# Editing an antibody against an E2F/DP winged-helix domain

The target is an E2F/DP family winged-helix DNA-binding domain-containing protein from Protostomia.

Target sequence, possibly one domain of the protein: MNNNMDNLQSRFEKSLGLLTSRFVYLLQHSPDGILDLKAAAKALEVKQKRRIYDITNVLEGIGLIEKKTQNIVQWR

Starting antibody Fv, numbered sequentially along each chain: VH: EVQLVESGGGLVQPGGSLRLSCAASGFTLSSYGIHWVRQAPGKGLEWVASINVGGGSTSYADSVKGRFTISADTSKNTAYLQMNSLRAEDTAVYYCARSSSRPRRPTGPTGWLGYWGQGTLVTVSS VL: DIQMTQSPSSLSASVGDRVTITCRASQSVYYGLAWYQQKPGKAPKLLIYSGAFLFSGVPSRFSGSRSGTDFTLTISSLQPEDFATYYCQQALSYPPTFGQGTKVEIK

The predicted pose of the binder on its target:
């Protein structure tokens, strides 16, 4: 396994994991379990909106959230 | 419309007892956390107690533990705060409030207090 | 317990001014912070939850931000109805704790 690729993957996973835990915290404490993704990206200071969609795609895929609209998710 | 209406406040002597009621409407009590928050005259807000009505778990501030009991009657959609062994420092306006988040098994004490009653005054004085 | 320290204790400002209130947590609360407004003789009202999110019906002139353990409530253009005392609250762990309050006076 390439040592440079392992380092890059580890840094990416750590950063995404931290962002995911922060996103889940916001969702857990949102009124009625509804979270606006534009507001979440701003609150989490995310430069690349793609990262928020990566998180929501995973969470929707494992059944923890439902996408209500393009920018709104709800905690199942 | 979510509403919370407190009642049962009044003047009581030190060592006395009083029961506060929080009548809820516009939501099902068992789906949310209910909290009592008090405010002494001219002072800030102090959390007193909370109940996760559906799960039955309760929590209390150290200053009231052993003297106050929070409870709920889901058939009347009403929460209560039984206050025993009252002290002068318990003098305050007592608010009941509902958590804003409902689906979460709260990982923290309350979540956010999105809905408040107008309060009921408890005065503990000789 | 997590201590919440607000500053300033009070301030005076004119209608139209930008007002900033700070709340500092004694340890990390992540996004576990809310802001409440309380007018004299009234119950508190939730303004901002999870550090930065506007609660339903709150005017867009209110905003919240976080930098580490420091949280800021900003009123971009103070209105006469914004005369009130403002409280922060952490709700990460028991006991939930409030800041001491900041009284905002108009004129």
């Amino acid at each position: 396994m390439n040592n440079n690729m392992d380092n890059l993957q580890s840094r990416f996973e750590k950063s995404l994991g931290l962002l995911t835990s922060r996103f889940v915290y916001l969702l857990q404490h949102s009124p009625d379990g509804i979270l606006d993704l534009k507001a979440a990206a701003k609150a989490l200071e995310v430069k690349q909106k793609r990262r928020i969609y990566d998180i929501t795609n995973v969470l929707e895929g494992i059944g923890l959230i439902e996408k209500k609209t393009q920018n709104i998710v709800q905690w199942r | 419309e979510v509403q919370l209406v407190e009642s049962g406040g009044g003047l009581v002597q030190p060592g006395g007892s009083l029961r506060l009621s929080c009548a809820a409407s516009g939501f099902t009590l068992s789906s949310y956390g209910i909290h009592w928050v008090r405010q002494a005259p001219g002072k800030g807000l102090e959390w007193v107690a909370s109940i996760n009505v559906g799960g039955g778990s309760t929590s209390y501030a150290d200053s009231v533990k052993g003297r106050f009991t929070i409870s709920a009657d889901t058939s009347k959609n009403t929460a209560y705060l039984q206050m025993n062994s009252l002290r002068a420092e318990d003098t305050a306006v007592y608010y009941c409030a509902r958590s804003s988040s409902r689906p979460r098994r709260p990982t923290g004490p309350t979540g956010w207090l999105g809905y408040w009653g107008q309060g009921t005054l408890v005065t503990v004085s000789s | 317990d997590i201590q919440m320290t607000q500053s300033p204790s009070s301030l005076s400002a004119s209608v139209g001014d930008r007002v900033t209130i700070t709340c500092r947590a004694s340890q990390s609360v992540y996004y576990g912070l809310a802001w409440y407004q309380q007018k004299p003789g009234k119950a508190p009202k939730l303004l901002i939850y999870s550090g930065a999110f506007l609660f339903s019906g709150v005017p867009s002139r209110f905003s919240g931000s976080r930098s580490g353990t420091d949280f800021t409530l900003t009123i971009s253009s103070l209105q006469p109805e914004d005369f009130a005392t403002y409280y922060c609250q952490q709700a990460l762990s028991y006991p939930p704790t409030f800041g001491q309050g900041t009284k905002v006076e108009i004129k």

Every structure and binding outcome here is a computational prediction, and none comes from an assay.

## The heavy loops near target His29

In the variant combining heavy Tyr32Met and heavy Ser101Val, predicted recognition of the target is far better. In CDR-H3, heavy Ser101 only grazes target Gln28, His29 and Ser30, whereas valine rests against His29. In CDR-H1, the methionine gives up a faint touch on target Asp32. Elsewhere, light Tyr30 settles against target Tyr25, and heavy Arg104 leaves target Gln28.

Valine's nonpolar branches may suit the histidine ring, though neither edit is tested alone. Both carry forward into the running best.

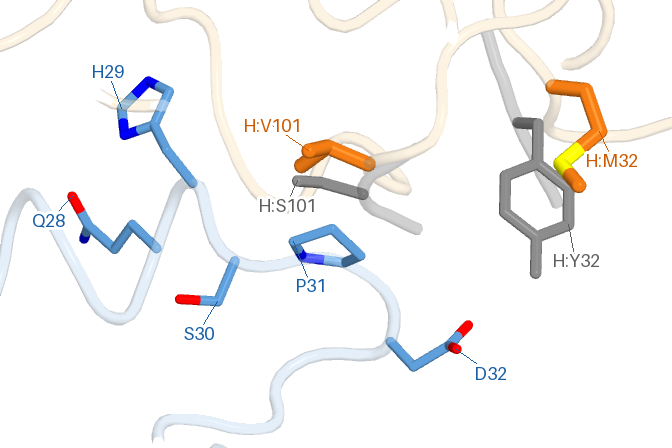
Heavy Ser101Val and Tyr32Met beside target Gln28 through Asp32, with old side chains gray, new ones orange and target residues blue. Dashes in these pictures mark polar contacts in a single prediction; the text counts only contacts that most of the models share.

## The light loops along the target's helices

The predicted consequence of light Gly32Val is greatly weakened binding. This CDR-L1 glycine just reaches target Tyr25, and with valine the antibody cannot be placed reliably. There may be no room for a branched side chain, or the loop may need glycine's flexibility. Glycine stays.

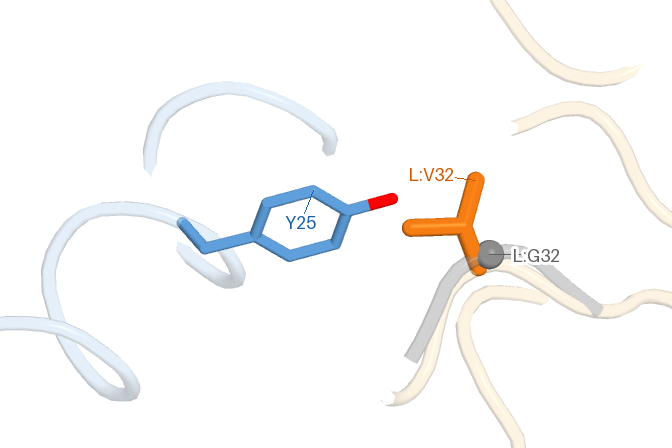
Light Gly32Val near target Tyr25, with the variant laid onto the earlier design's pose.

Relative to the running best, light Tyr31Gly sharply reduces modelled binding. The tyrosine lies against target Arg22, Tyr25, Leu26 and Leu44, while the glycine variant has no dependable pose. Removing the ring probably leaves this largely nonpolar patch uncovered. The edit is dropped.

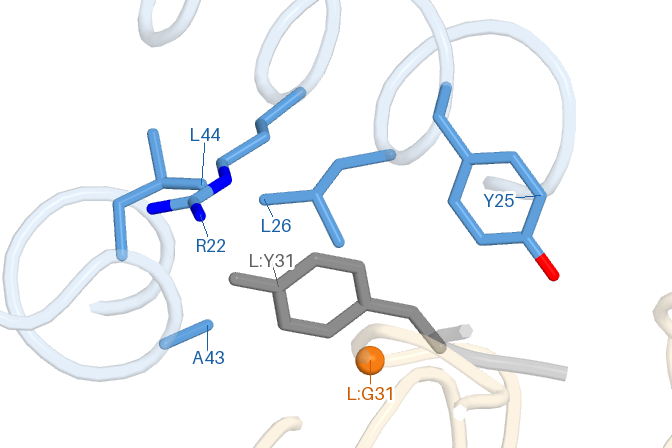
Light Tyr31Gly with target Arg22, Tyr25, Leu26 and Leu44.

In the variant with light Phe53Trp and Phe55Leu, both in CDR-L2, computed recognition is much poorer. Light Phe53 nestles among target Leu26, Leu35, Ala39, Ala40 and Ala43, and light Phe55 leans on target Pro31. The new contacts are too uncertain to read. Tryptophan might crowd the hydrophobic patch, or leucine might cover the proline less well. Neither is kept.

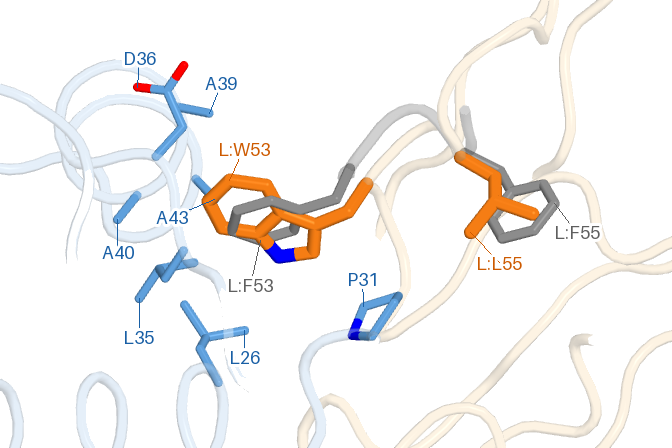
Light Phe53Trp and Phe55Leu with target Leu26, Pro31, Leu35 and Ala39.

The expected consequence of light Tyr49Arg with light Phe53Pro is much weaker binding. Light Tyr49, a framework residue, sits against target Pro31, and light Phe53 covers the leucine and alanine patch. No trustworthy arrangement emerges after the edits. Arginine brings charge to a nonpolar contact and proline constrains the backbone, so either could be responsible. Both are discarded.

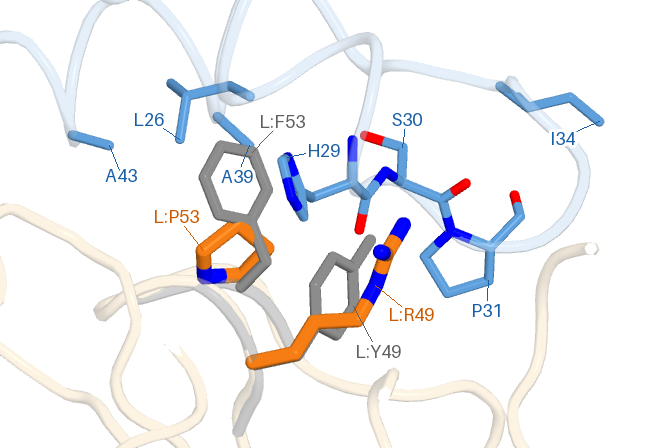
Light Tyr49Arg and Phe53Pro, laid onto the earlier design's pose, near target Leu26, Pro31 and Ala39.

## Around target Tyr25 and His29

Pairing heavy Trp112Ala with light Leu92Tyr improves predicted binding over the running best. Heavy Trp112 presses on target His29 and hydrogen-bonds to its backbone, while alanine makes no lasting contact. In CDR-L3, light Leu92 only brushes target Tyr25, but tyrosine lies against it.

The new aromatic contact may outweigh the loss, or removing the bulky tryptophan may itself help. Both edits join the running best.

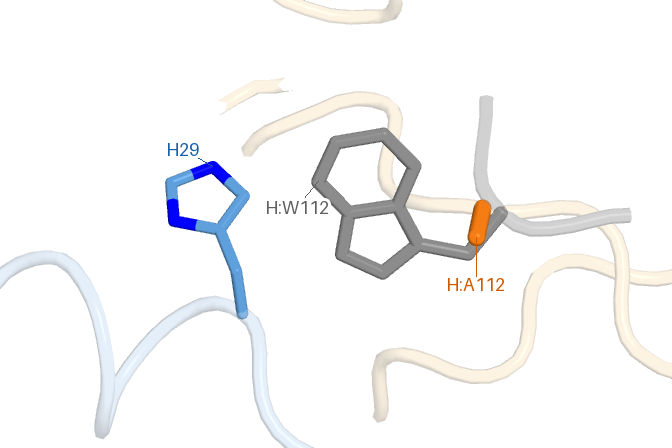
Heavy Trp112Ala beside target His29.

In the light Tyr31His variant, modelled recognition is poorer. Histidine keeps contact with target Arg22, Tyr25 and Leu26 and adds a hydrogen bond to Arg22, but loses Leu44. Light Tyr30 gains a hydrogen bond to target Ser21, while light Arg66 comes close to the similarly charged target Arg22.

Taken with the glycine result, this suggests that tyrosine's nonpolar reach matters more than extra hydrogen bonds, although charge repulsion may contribute. Tyrosine stays.

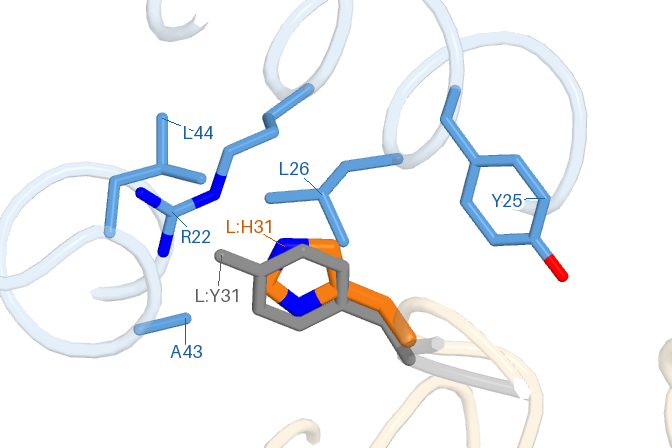
Light Tyr31His with target Arg22, Tyr25, Leu26 and Leu44.

The computed consequence of heavy Gly33Thr with light Tyr30Phe is preserved binding. Heavy position 33 has no persistent target contact with either residue. Phenylalanine at light 30 meets target Arg22 and Tyr25 just as tyrosine does, which suggests the hydroxyl is dispensable. The running best is unchanged.

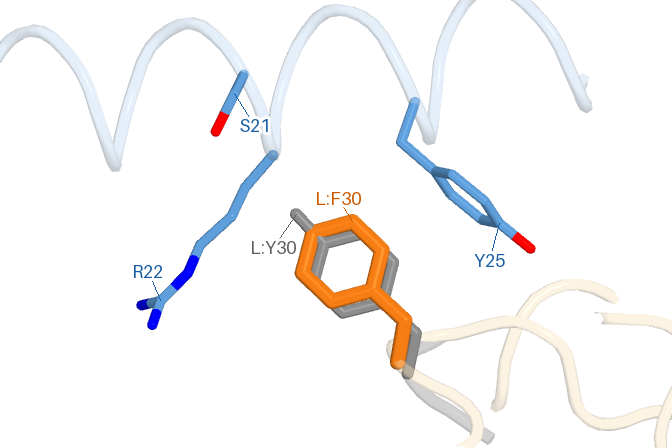
Light Tyr30Phe with target Ser21, Arg22 and Tyr25.

## CDR-H3 beside target Trp75

What heavy Arg104Met does to predicted binding is essentially nothing. Arginine rests on target Trp75, and methionine keeps that contact while also reaching target Gln28. The positive charge therefore seems unnecessary, with another long, flexible side chain serving about as well. The edit is not carried forward.

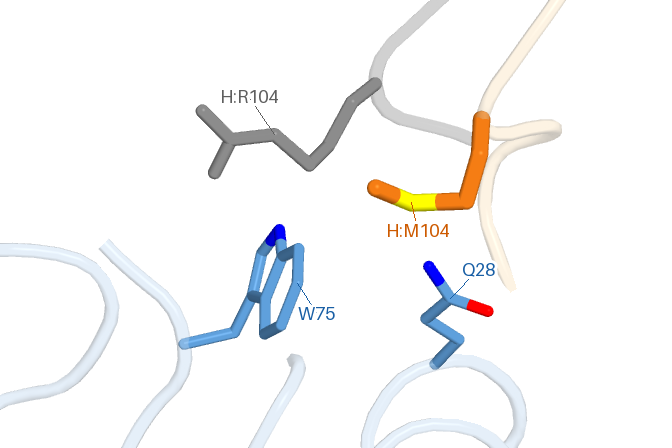
Heavy Arg104Met with target Gln28 and Trp75, the old binder laid onto the new pose.

## The surface around target Leu26

In the variant with heavy Gly111Thr and light Ser50Tyr, predicted recognition is far poorer. Heavy Gly111 skims target His29, and light Ser50 skims target Leu26 and His29. With both enlarged, the complex has no reliable geometry. Crowding near the histidine is plausible, from either side. Both edits are dropped.

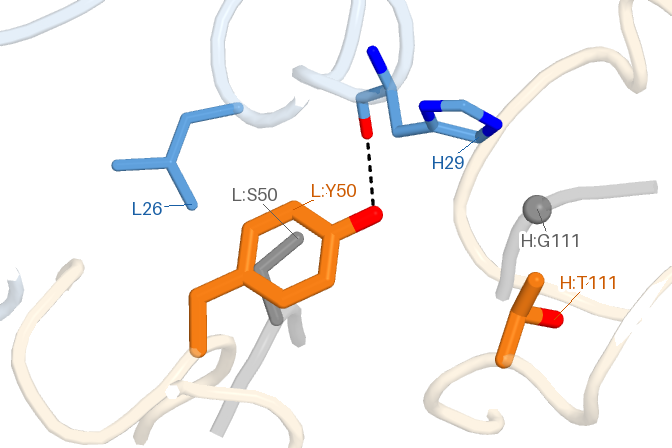
Light Ser50Tyr and heavy Gly111Thr with target Leu26 and His29.

The modelled consequence of light Ser50Gln alone is greatly weakened binding. Where serine makes only glancing contact, glutamine presses against target Leu26 and His29 and hydrogen-bonds to the Leu26 backbone. These added contacts do not explain the loss. One possibility is that a small residue here lets neighbouring side chains sit better. Serine stays.

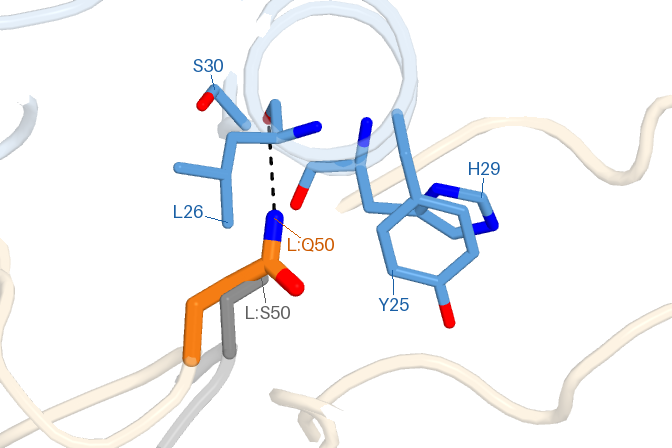
Light Ser50Gln with target Tyr25, Leu26, His29 and Ser30.

Relative to the running best, light Tyr30Trp with light Tyr92Val reduces expected binding. Tryptophan retains the contacts with target Arg22 and Tyr25, but valine scarcely reaches Tyr25, where light Tyr92 makes full contact. Loss of that ring is the more visible explanation, although tryptophan may carry its own cost. Neither edit is kept.

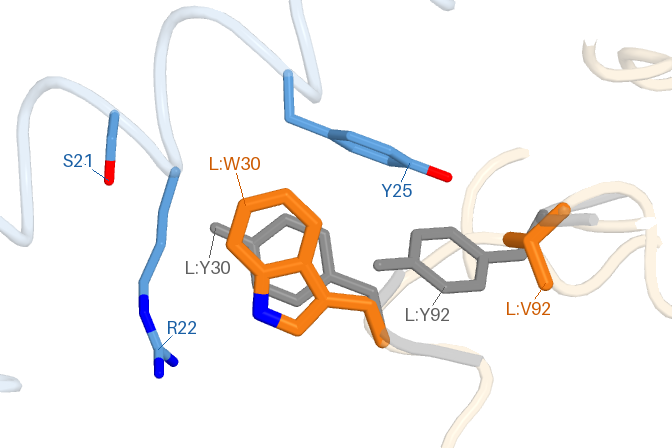
Light Tyr30Trp and Tyr92Val with target Ser21, Arg22 and Tyr25.

In the light Phe53Leu variant, computed recognition is better. Leucine holds on to target Leu26 and Ala39 while giving up Leu35, Ala40 and Ala43. Neighbouring light Ala52 now meets target Ala43, and heavy Arg104 regains target Gln28.

A smaller hydrophobic side chain may fit this patch more comfortably and let the rest of the antibody settle, even though it touches less itself. This variant becomes the running best.

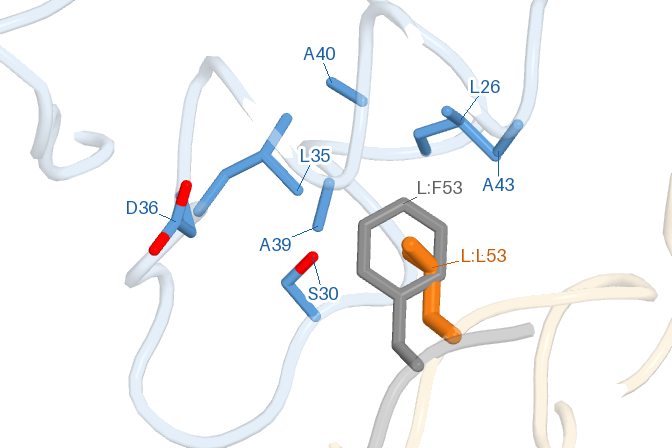
Light Phe53Leu with target Leu26, Leu35, Ala39, Ala40 and Ala43.

The predicted consequence of light Tyr31Val with light Ser50Tyr is much weaker binding. Light Tyr31 spans target Arg22, Tyr25, Leu26 and Leu44, while light Ser50 grazes target Tyr25, Leu26 and His29. The variant's placement is uncertain. The loss cannot be assigned to either edit, but it agrees with the earlier costs of shrinking light 31 and enlarging light 50. Both are discarded.

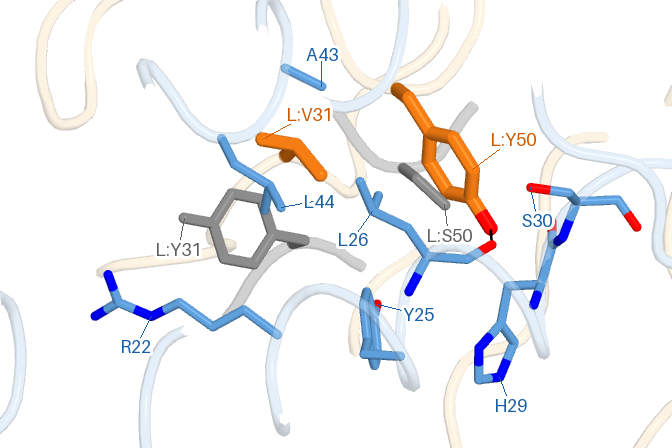
Light Tyr31Val and Ser50Tyr with target Arg22, Tyr25, Leu26, His29 and Leu44.

## The heavy side of the interface

Heavy Met32Tyr with heavy Thr110Met does essentially nothing to modelled binding. Neither position holds a stable target contact before or after. Heavy Arg104 trades target Gln28 for a hydrogen bond to the backbone of target Arg76, and heavy Val101 loses target Ser30.

Restoring heavy Tyr32 at no apparent cost hints that Ser101Val drives the first gain, though the accompanying edit leaves this unproven. The running best is unchanged.

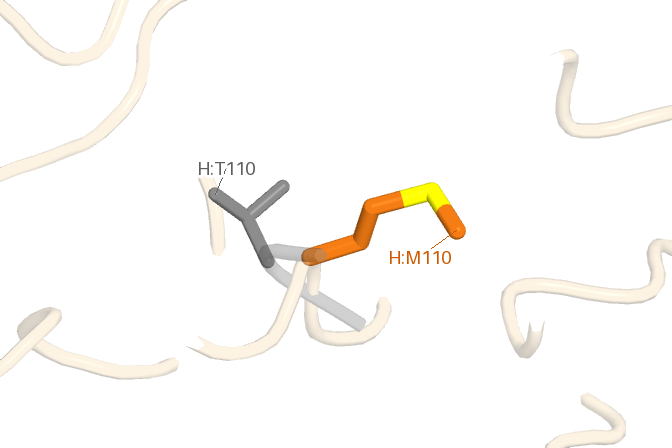
Heavy Thr110Met, with no target residue close enough to be drawn.

## The whole interface

The best design overall is the light Phe53Leu variant, which also carries light Leu92Tyr and heavy Tyr32Met, Ser101Val and Trp112Ala. It is predicted to bind far better than the starting antibody, with moderate confidence in the modelled interface.

Final sequence: VH: EVQLVESGGGLVQPGGSLRLSCAASGFTLSSMGIHWVRQAPGKGLEWVASINVGGGSTSYADSVKGRFTISADTSKNTAYLQMNSLRAEDTAVYYCARSSVRPRRPTGPTGALGYWGQGTLVTVSS VL: DIQMTQSPSSLSASVGDRVTITCRASQSVYYGLAWYQQKPGKAPKLLIYSGALLFSGVPSRFSGSRSGTDFTLTISSLQPEDFATYYCQQAYSYPPTFGQGTKVEIK

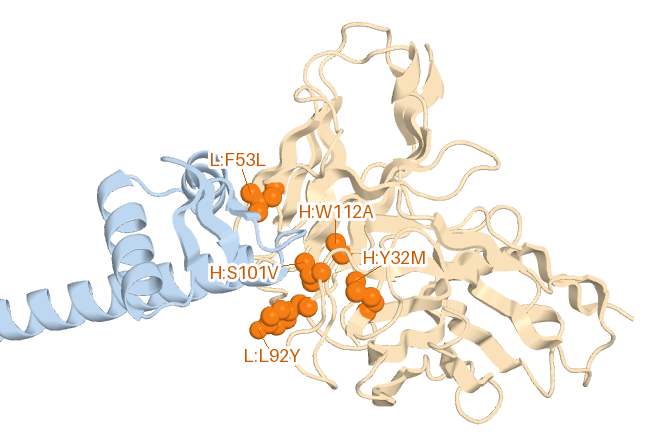
The final complex, with the target pale blue, the binder pale orange and side chains that differ from the start as orange spheres.

The predictions favor a largely nonpolar interface carried by the light chain. Light 31 does best as tyrosine, reaching from target Arg22 and Tyr25 to Leu26 and Leu44. Aromatic rings at light 30 and 92 suit target Tyr25, with phenylalanine apparently sufficient at 30. Against target Leu26 and Ala39, light 53 prefers leucine to phenylalanine. Light Tyr49 and Phe55 cover target Pro31 and seem worth keeping, though neither is edited alone.

On the heavy chain, the predictions support valine at 101 against target His29 and Ser30, and accept arginine or methionine at 104.

They argue against shrinking light Tyr31 or enlarging light Gly32 or Ser50 and, on paired edits only, against tryptophan or proline at light 53. Extra contacts or hydrogen bonds alone do not ensure better predicted binding. This target appears to want side chains sized to the space available.